Substitutions in an antibody Fv directed at the B5 domain of phenylalanine-tRNA ligase

The target was the B5 domain of the phenylalanine-tRNA ligase beta subunit from Neisseria meningitidis serogroup A. Its site was a largely helical surface, bordered by loops, on which acidic and hydrophobic side chains lay side by side.

Target sequence: PEVKQVGLRLGRLKTVLGVDIPSEQVETILQHLGLQPEKTAEGFRVTAPSFRFDIEIEADLIEEIGRVYGYENIPD

Starting Fv: VH: QVQLVQSGAEVKKPGASVKVSCKAFGYTFTNYVIHWVRQAPGQGLEWVGWINPNSGNTNYAQKFQGRVTMTRDTSISTAYMELSRLRSDDTAVYYCARDARRGVPSGRFAYWGQGTMVTVSS VL: DIQMTQSPSSVSASVGDRVTIACRASQSVVNLLNWYQQRPGKAPQLLIYANAFLQSGVPSRFSGSGSGTDFTLTINSLQPEDFATYYCQQYSREPYTFGGGTKLEIK

Computed backbone of the complex, before any changes:
Amino acid sequence: PEVKQVGLRLGRLKTVLGVDIPSEQVETILQHLGLQPEKTAEGFRVTAPSFRFDIEIEADLIEEIGRVYGYENIPD
Amino acid sequence: QVQLVQSGAEVKKPGASVKVSCKAFGYTFTNYVIHWVRQAPGQGLEWVGWINPNSGNTNYAQKFQGRVTMTRDTSISTAYMELSRLRSDDTAVYYCARDARRGVPSGRFAYWGQGTMVTVSS
Amino acid sequence: DIQMTQSPSSVSASVGDRVTIACRASQSVVNLLNWYQQRPGKAPQLLIYANAFLQSGVPSRFSGSGSGTDFTLTINSLQPEDFATYYCQQYSREPYTFGGGTKLEIK
Repeated sequence: PEVKQVGLRLGRLKTVLGVDIPSEQVETILQHLGLQPEKTAEGFRVTAPSFRFDIEIEADLIEEIGRVYGYENIPD
Repeated sequence: QVQLVQSGAEVKKPGASVKVSCKAFGYTFTNYVIHWVRQAPGQGLEWVGWINPNSGNTNYAQKFQGRVTMTRDTSISTAYMELSRLRSDDTAVYYCARDARRGVPSGRFAYWGQGTMVTVSS
Repeated sequence: DIQMTQSPSSVSASVGDRVTIACRASQSVVNLLNWYQQRPGKAPQLLIYANAFLQSGVPSRFSGSGSGTDFTLTINSLQPEDFATYYCQQYSREPYTFGGGTKLEIK
């Protein structure tokens, strides 16, 4: 099975979502999503299993992180 | 080229049902969620729900629960939306739209059908 | 449900003008906000997703900005094809909800 690696820049994440999520929380969110984050100088290199067809580019990761963060931290 | 082609305009009386079709071209139909969105004449847009063509799973906006049924036929790459117990305020253009992301209902509507006008009048 | 409020409901402008259109969410959407363009008689077309990303094929004169609840679509140097109705739409939570629209008309 193919394994995808997608880069995640914490600076870009902050700019796009408009919130400053601590890197440890980002790592936890990614792990809860079934992804494998590895720390890099700019953020994370994220490995997605082959069945996660929805994860292809950085924007996909940012959307998932934003959705989980919003659910956990911003009440409906 | 991704394309969604919808069935033609319908005129219905209150209390009837309508079934709109949306045939997909240019991609693997089962890989992407299909959303349905409606627009009353001169009005804004309202999300109705989605169907995952791979599983057949659906999710409907609460406003339409009990009146809408979304189905699909994977052999002809076609999604359907049926709305029952029609009222005059159901008059709208009904759009199908393909989700931008594979396998999930992300809520990003990248490709749209041309729309189907449904008119409900006595 | 997250309510989306657009303002103004219409705006008149000339070719070459810079126009801004506002969208407010009733609660934070963590910048998970789309902008669509709808020309008369046509289906909407996605312009911007996640507030900041330009959809493929969309001219760079379109841009999005904002914070969690307050968003702006900016069109620099309006072209004749830009006269249309614009909708914001949040996708942080179901049900996905749209603003009421802003009609951009030629002055």

Numbering is sequential along each chain, not by an antibody scheme. Antibody residues are marked heavy or light, and unmarked residues belong to the target. All structures and outcomes were computed, and none was measured experimentally.

In the starting model, heavy R101 and heavy R108 of CDR-H3 faced the acidic cluster of D54, D60, E63 and E64. The light chain covered V16, L17, the helix bearing E63 and R67, and the tail from I74 to D76. Each mutant was compared with the parent sequence, meaning the best design so far, and its substitutions were carried forward only where stated.

(1) Heavy R101L + light Y91F gave far weaker predicted binding than the parent sequence. Heavy R101 had formed salt bridges across the acidic cluster, and light Y91 in CDR-L3 had hydrogen-bonded to E63. The mutant could not be placed reliably on the target. Removing both the positive charge and the hydroxyl probably left the carboxylates without partners, although the two effects were not separated.

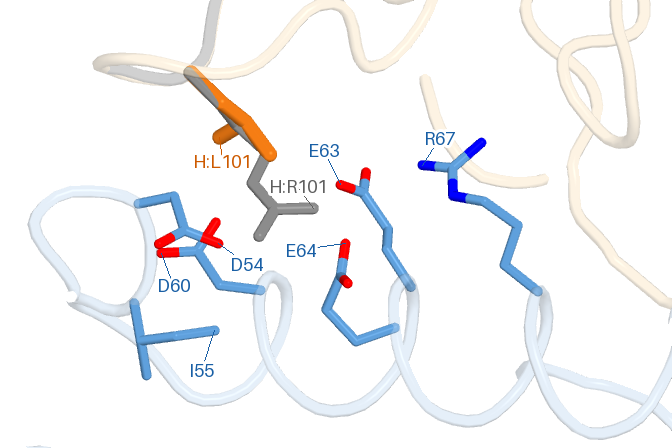
Heavy R101L laid onto the parent pose near D54, D60, E63 and E64, with the old side chain gray, the new one orange and target residues blue. These views use one predicted model apiece and draw its polar contacts as dashes; the text goes by what most predictions agree on, which may be fewer bonds.

(2) The light S28T + light Y49H mutant was predicted to bind less tightly than the parent sequence. Light T28 rested against I74, as serine had. Framework residue light Y49 had grazed I57, A59 and E63, whereas histidine grazed only E63. Elsewhere, heavy R108 lost its salt bridge to D60, light N31 its packing on V16, and light F53 its packing on A59, suggesting a dispersed loosening of the interface.

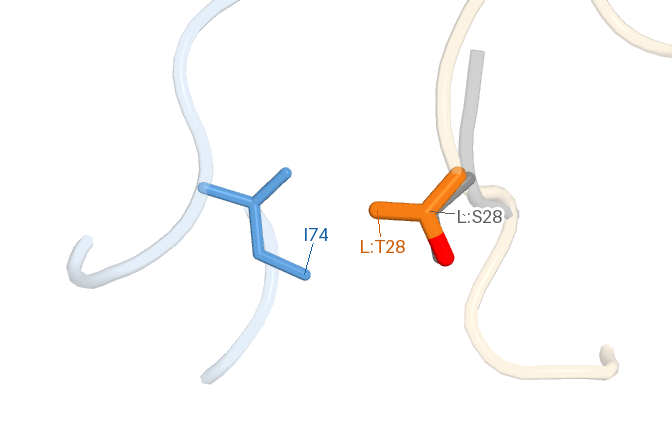
Light S28T beside target I74.

(3) With light V29F + light V30I + light A52D + light Y96F, predicted binding improved. In CDR-L1, light V30 had packed only against L17, while the longer isoleucine also reached V19, G66 and Y69. In CDR-L2, light D52 formed a salt bridge with R12 and lay against V16, where alanine had made no lasting contact. Light F29 only brushed I74, and light position 96 stayed off the target. Light F53 gained I62, although several neighboring CDR-L1 contacts lapsed. Fuller hydrophobic packing and the new charge pair were plausible causes, but neither was isolated. All four substitutions were carried forward.

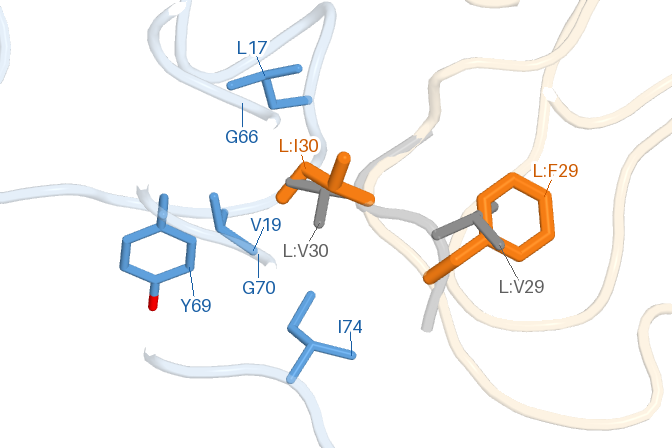
Light V30I and light V29F with target L17, V19, G66, Y69 and I74.

(4) The light L32F mutant was modelled as a far worse binder than the parent sequence. Leucine at this CDR-L1 position had packed against E63 and R67. Phenylalanine kept both and added L17 and G66, while light D52 lost touch with V16. These contacts did not explain so large a decline, though the ring may have fitted poorly into the loop as it then stood.

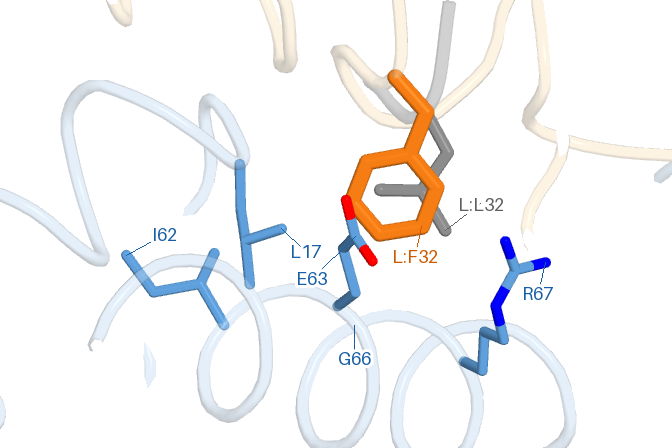
Light L32F among target L17, I62, E63, G66 and R67.

(5) When heavy S106Y + light L32W + light S92E + light R93M was set against the parent sequence, its computed binding was far inferior. Previously, the heavy S106 backbone had hydrogen-bonded to R67, light L32 and light S92 had adjoined the same arginine, and light R93 had paired with D76. No dependable arrangement of the complex emerged, so crowding near R67 and loss of the charge pair remained conjectures.

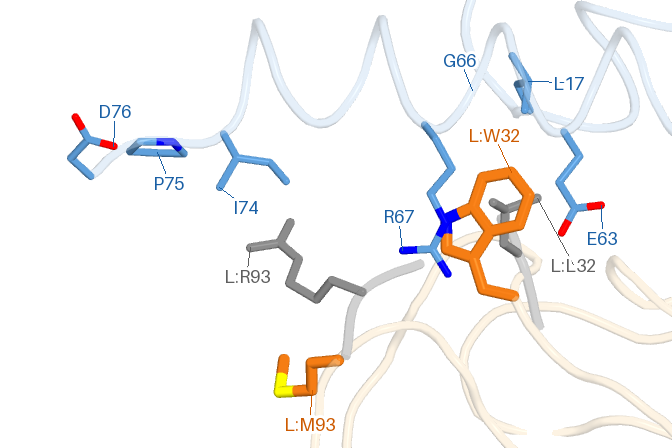
Light L32W and light R93M with target L17, E63, R67, I74 and D76.

(6) Light N31I gave much weaker predicted binding than the parent sequence. The CDR-L1 asparagine had hydrogen-bonded to the V16 backbone and packed against L17, and isoleucine preserved only the packing. The bond from heavy S106 to R67 and the contact of light I30 with G66 also disappeared. This stretch of target backbone appeared to need a polar partner, which a hydrocarbon side chain could not supply.

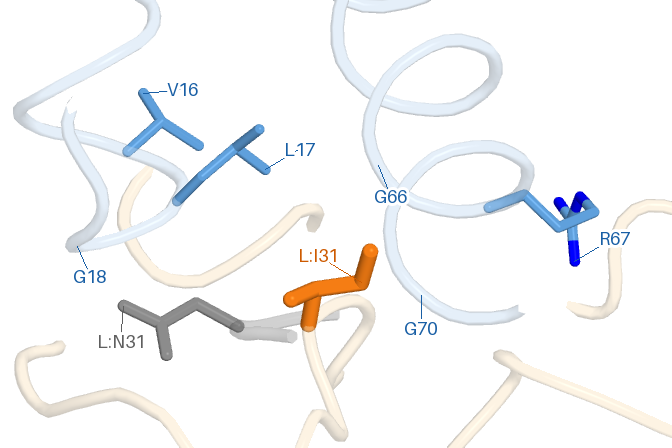
Light N31I near target V16, L17 and G18.

(7) The heavy R102L + light I30K + light N31Q + light R93Y mutant was expected to bind far less tightly than the parent sequence. The replaced residues had contacted, respectively, F53, the hydrophobic patch around L17, the V16 backbone and D76. The new contacts were too uncertain to interpret. A lysine charge in the nonpolar patch and an overlong amide beside V16 were possible liabilities.

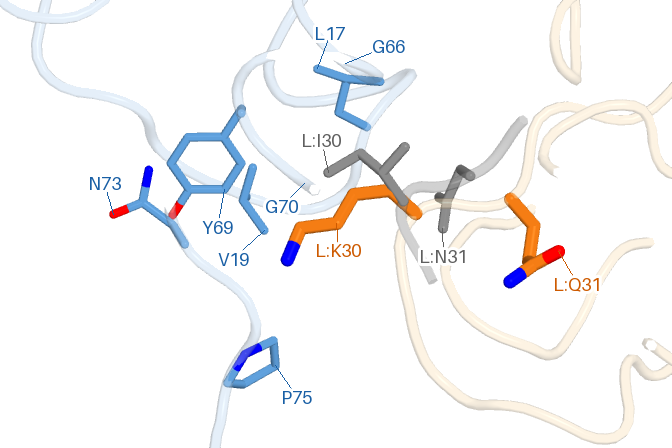
Light I30K and light N31Q with target L17, V19, G66 and Y69.

(8) With heavy R102N + light S92E, modelled binding weakened. Heavy N102 retained the arginine's packing against F53 and added a main-chain hydrogen bond with D54. Light E92 skimmed R67, as serine had, and also G70. No lost contact accounted for the result, but both substitutions made the antibody more negative, which may have been unfavorable against an acidic site.

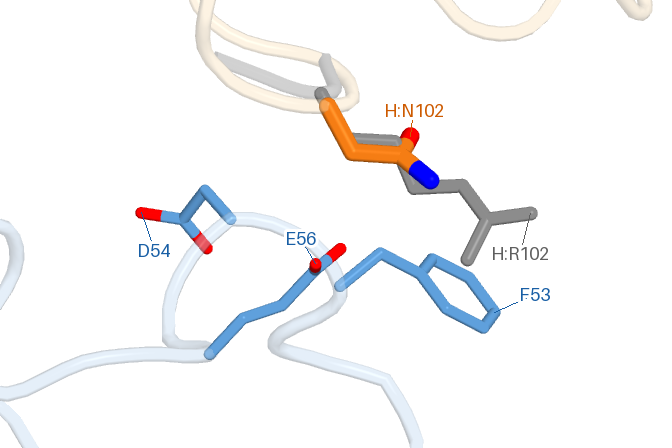
Heavy R102N beside target F53, D54 and E56.

(9) The heavy R101N + heavy R102I mutant was a worse predicted binder than the parent sequence. Heavy N101 offered only a hydrogen bond to E64 in place of the arginine's network of salt bridges. Heavy I102 extended its packing from F53 to R52 and D54 and made a backbone hydrogen bond to D54. Other losses included heavy V104 against D54 and the pairing of light R93 with D76. The added packing apparently could not replace charge complementarity.

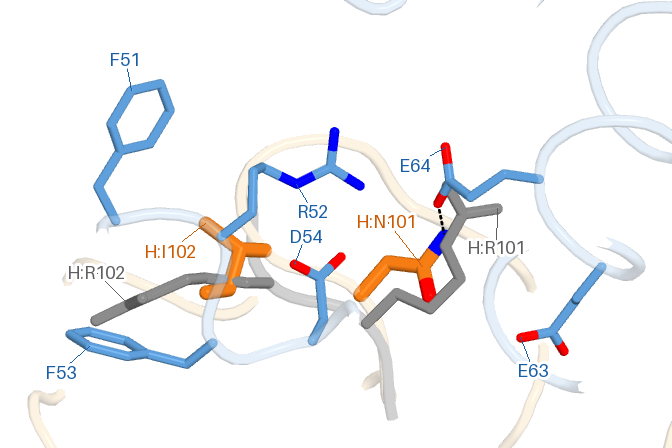
Heavy R101N and heavy R102I near target R52, F53, D54 and E64, with the parent laid onto the new pose.

(10) When heavy N31D was compared with the parent sequence, its computed binding was essentially indistinguishable. Neither asparagine nor aspartate at this CDR-H1 position made a persistent target contact, so the extra negative charge was presumably too remote to matter. The substitution was not retained.

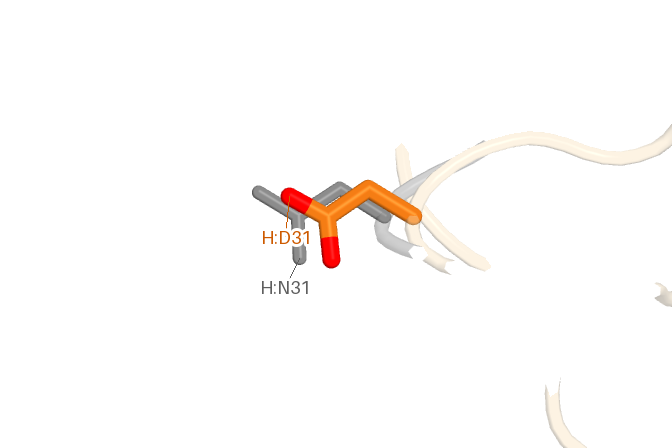
Heavy N31D, with no target residue close enough to be drawn.

(11) Light L33V gave stronger predicted binding than the parent sequence. Neither side chain engaged the target, so the smaller residue probably acted by letting CDR-L1 and its neighbors settle differently. Light Y49 came to rest on I57, and light N51 packed against V16 and hydrogen-bonded to its backbone. Light N31 released V16 and L17, and light D52 released V16. The V16 backbone thus changed polar partners, whereas in mutant 6 its bond had gone unreplaced. The substitution was carried forward.

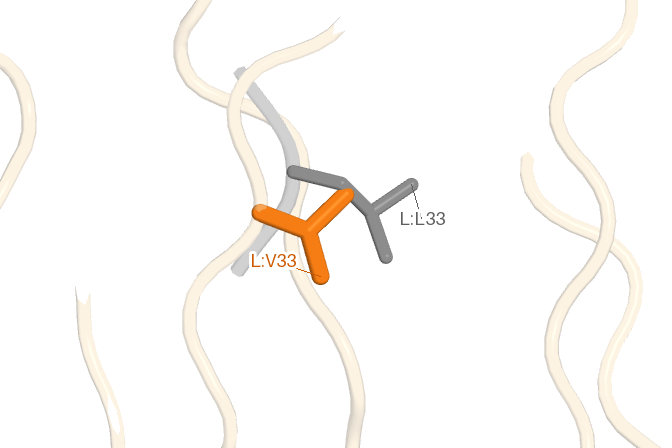
Light L33V, with no target residue within drawing distance.

(12) The light F29Y + light L32F mutant was predicted to bind more tightly than the parent sequence. Light Y29 kept the contact with I74 and added P75. Light F32 lay against L17, I62 and E63, whereas leucine had met E63 and R67. The contrast with mutant 4 suggested that light V33, light Y29 or both allowed the ring to settle toward hydrophobic I62 and away from R67. Both substitutions were carried forward.

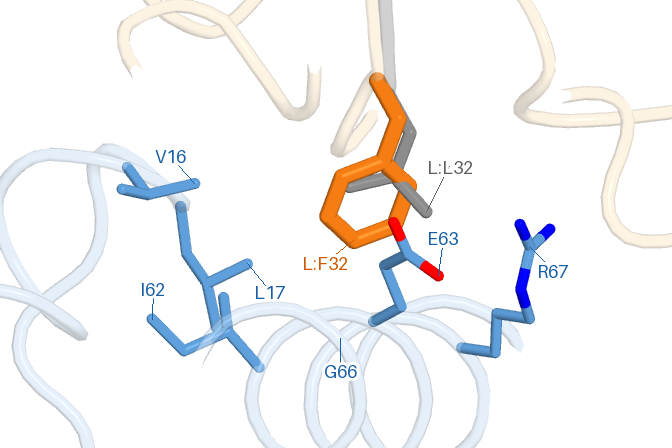
Light L32F with target V16, L17, I62, E63 and R67.

(13) With heavy R108W + light F53Y + light Y91I + light S92K, predicted binding weakened sharply. Heavy R108 had formed salt bridges to D60 and E63, light Y91 had hydrogen-bonded to E63, light F53 had covered R12, A59 and I62, and light S92 had brushed R67. The mutant had no well-defined position on the target. Depriving E63 of polar partners was a reasonable explanation, but no single substitution could be blamed.

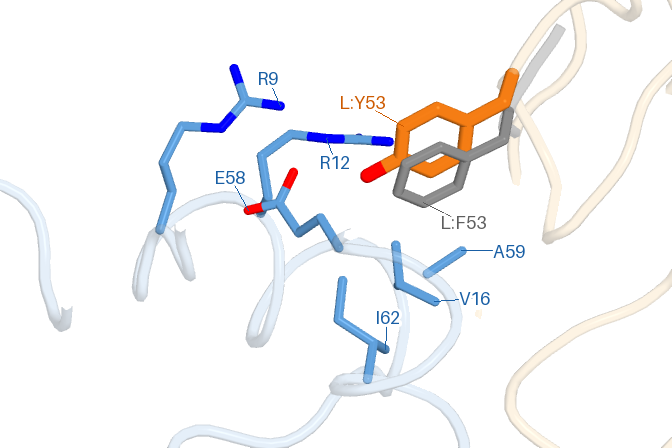
Light F53Y laid onto the parent pose near target R12, V16, A59 and I62.

(14) The light Y29E mutant was modelled as about as good a binder as the parent sequence. Glutamate gave up the tyrosine's packing against I74 and P75 and formed no stable contact of its own. That packing therefore seemed dispensable, hinting that light F32 had mattered more in mutant 12. The parent sequence kept light Y29.

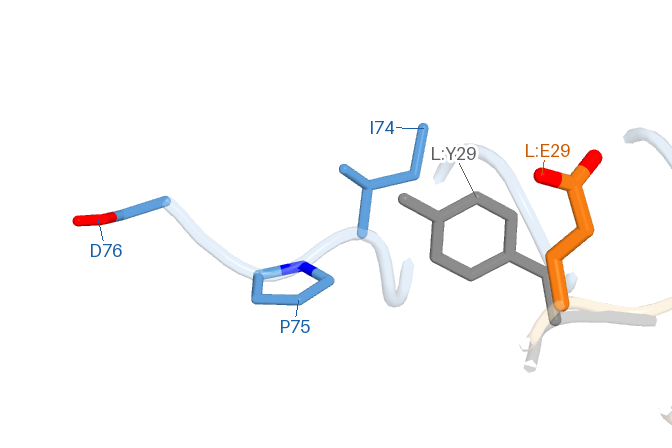
Light Y29E beside target I74, P75 and D76.

(15) Set against the parent sequence, light A50I + light R93T showed inferior computed binding. Light A50 in CDR-L2 had only grazed V16, A59 and E63, while isoleucine pressed against V16, I62 and E63. Light T93 lost the arginine's marginal contact with I74. Heavy S106 regained its backbone bond to R67, but light F32 lost I62. Isoleucine may have competed with the ring for space, although the lost positive charge could also have contributed.

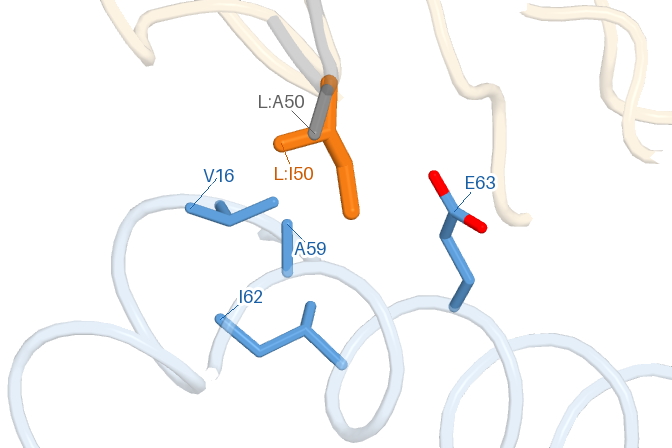
Light A50I among target V16, A59, I62 and E63.

(16) Heavy R108K + light Y29F + light F32H + light S92D gave far weaker predicted binding than the parent sequence. No trustworthy binding geometry was obtained. Lysine may have spanned D60 and E63 less well than arginine, and the more polar histidine may have suited L17 and I62 poorly. Light D92 added negative charge at a position that had bordered R67. Light Y29F seemed the least likely cause, given the tolerance for glutamate there.

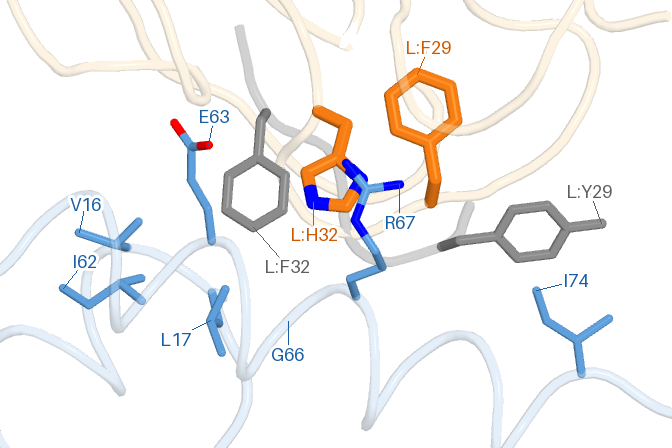
Light F32H and light Y29F with target L17, I62, E63 and I74.

(17) The heavy S106E + light Y29V + light A50H + light R93Q mutant was expected to bind much less tightly than the parent sequence. Apart from light Y29 on I74 and P75, the replaced residues had made only glancing contacts, and the mutant's placement was unresolved. Histidine may have crowded the space beside V16 and E63, while heavy S106E and light R93Q again shifted the charge in the negative direction.

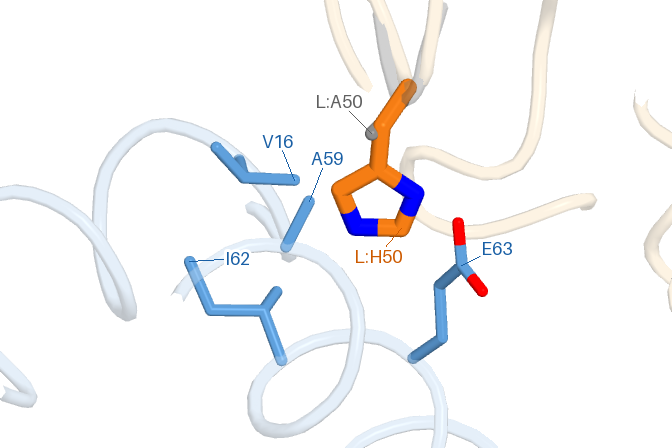
Light A50H laid onto the parent pose near target V16, A59, I62 and E63.

(18) With heavy R101Y + heavy R102V + light D52A + light F53Y, modelled binding weakened greatly. The substitutions removed the charges that had paired heavy R101 with the acidic cluster and light D52 with R12. They also altered the side chains resting on target F53 and on R12, A59 and I62. The complex could not be modelled with confidence, and the loss of salt bridges from both chains was a likely but unproven cause.

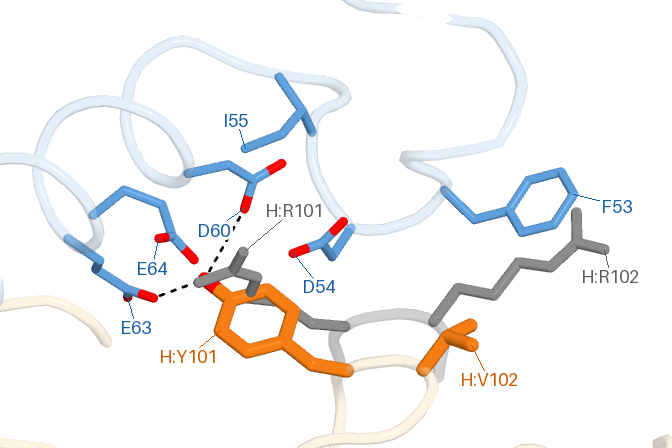
Heavy R101Y and heavy R102V with target F53, D54, D60, E63 and E64.

The best design overall was mutant 12, which had a confidently modelled interface and far better predicted binding than the starting Fv. It differed from the start by light V29Y + light V30I + light L32F + light L33V + light A52D + light Y96F.

Final Fv: VH: QVQLVQSGAEVKKPGASVKVSCKAFGYTFTNYVIHWVRQAPGQGLEWVGWINPNSGNTNYAQKFQGRVTMTRDTSISTAYMELSRLRSDDTAVYYCARDARRGVPSGRFAYWGQGTMVTVSS VL: DIQMTQSPSSVSASVGDRVTIACRASQSYINFVNWYQQRPGKAPQLLIYANDFLQSGVPSRFSGSGSGTDFTLTINSLQPEDFATYYCQQYSREPFTFGGGTKLEIK

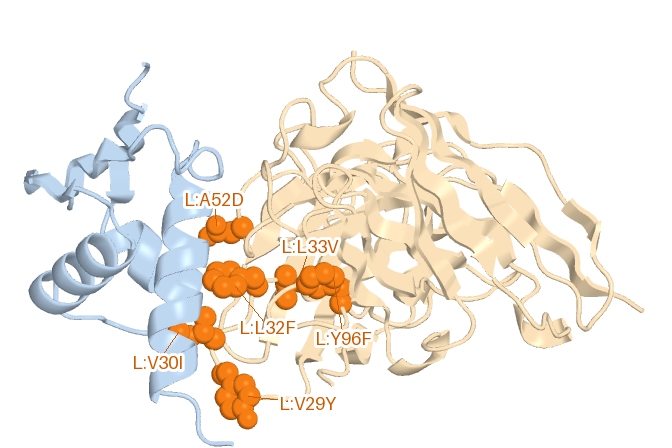
The final complex, with the target pale blue, the antibody pale orange and side chains that differ from the start shown as orange spheres.

The predictions favored a binder that met the acidic cluster with arginines at heavy 101 and heavy 108, supported by a tyrosine at light 91 hydrogen-bonded to E63. On the adjoining nonpolar surface, they favored isoleucine at light 30 against L17 and Y69, phenylalanine at light 53 over A59 and I62, and phenylalanine at light 32, the last only in designs with the smaller valine at light 33. The preferred interface also gave the V16 backbone an asparagine partner, ultimately light N51, and paired R12 with an aspartate at light 52. Light 29 and heavy 31 tolerated an acidic replacement.

The predictions disfavored removing the CDR-H3 arginines, adding negative charge near the center of the site, enlarging light A50, or leaving the V16 backbone without a hydrogen bond. Most of these preferences were inferred from combined substitutions, and the behavior of light 32 indicated that a side chain's value could depend on its neighbors.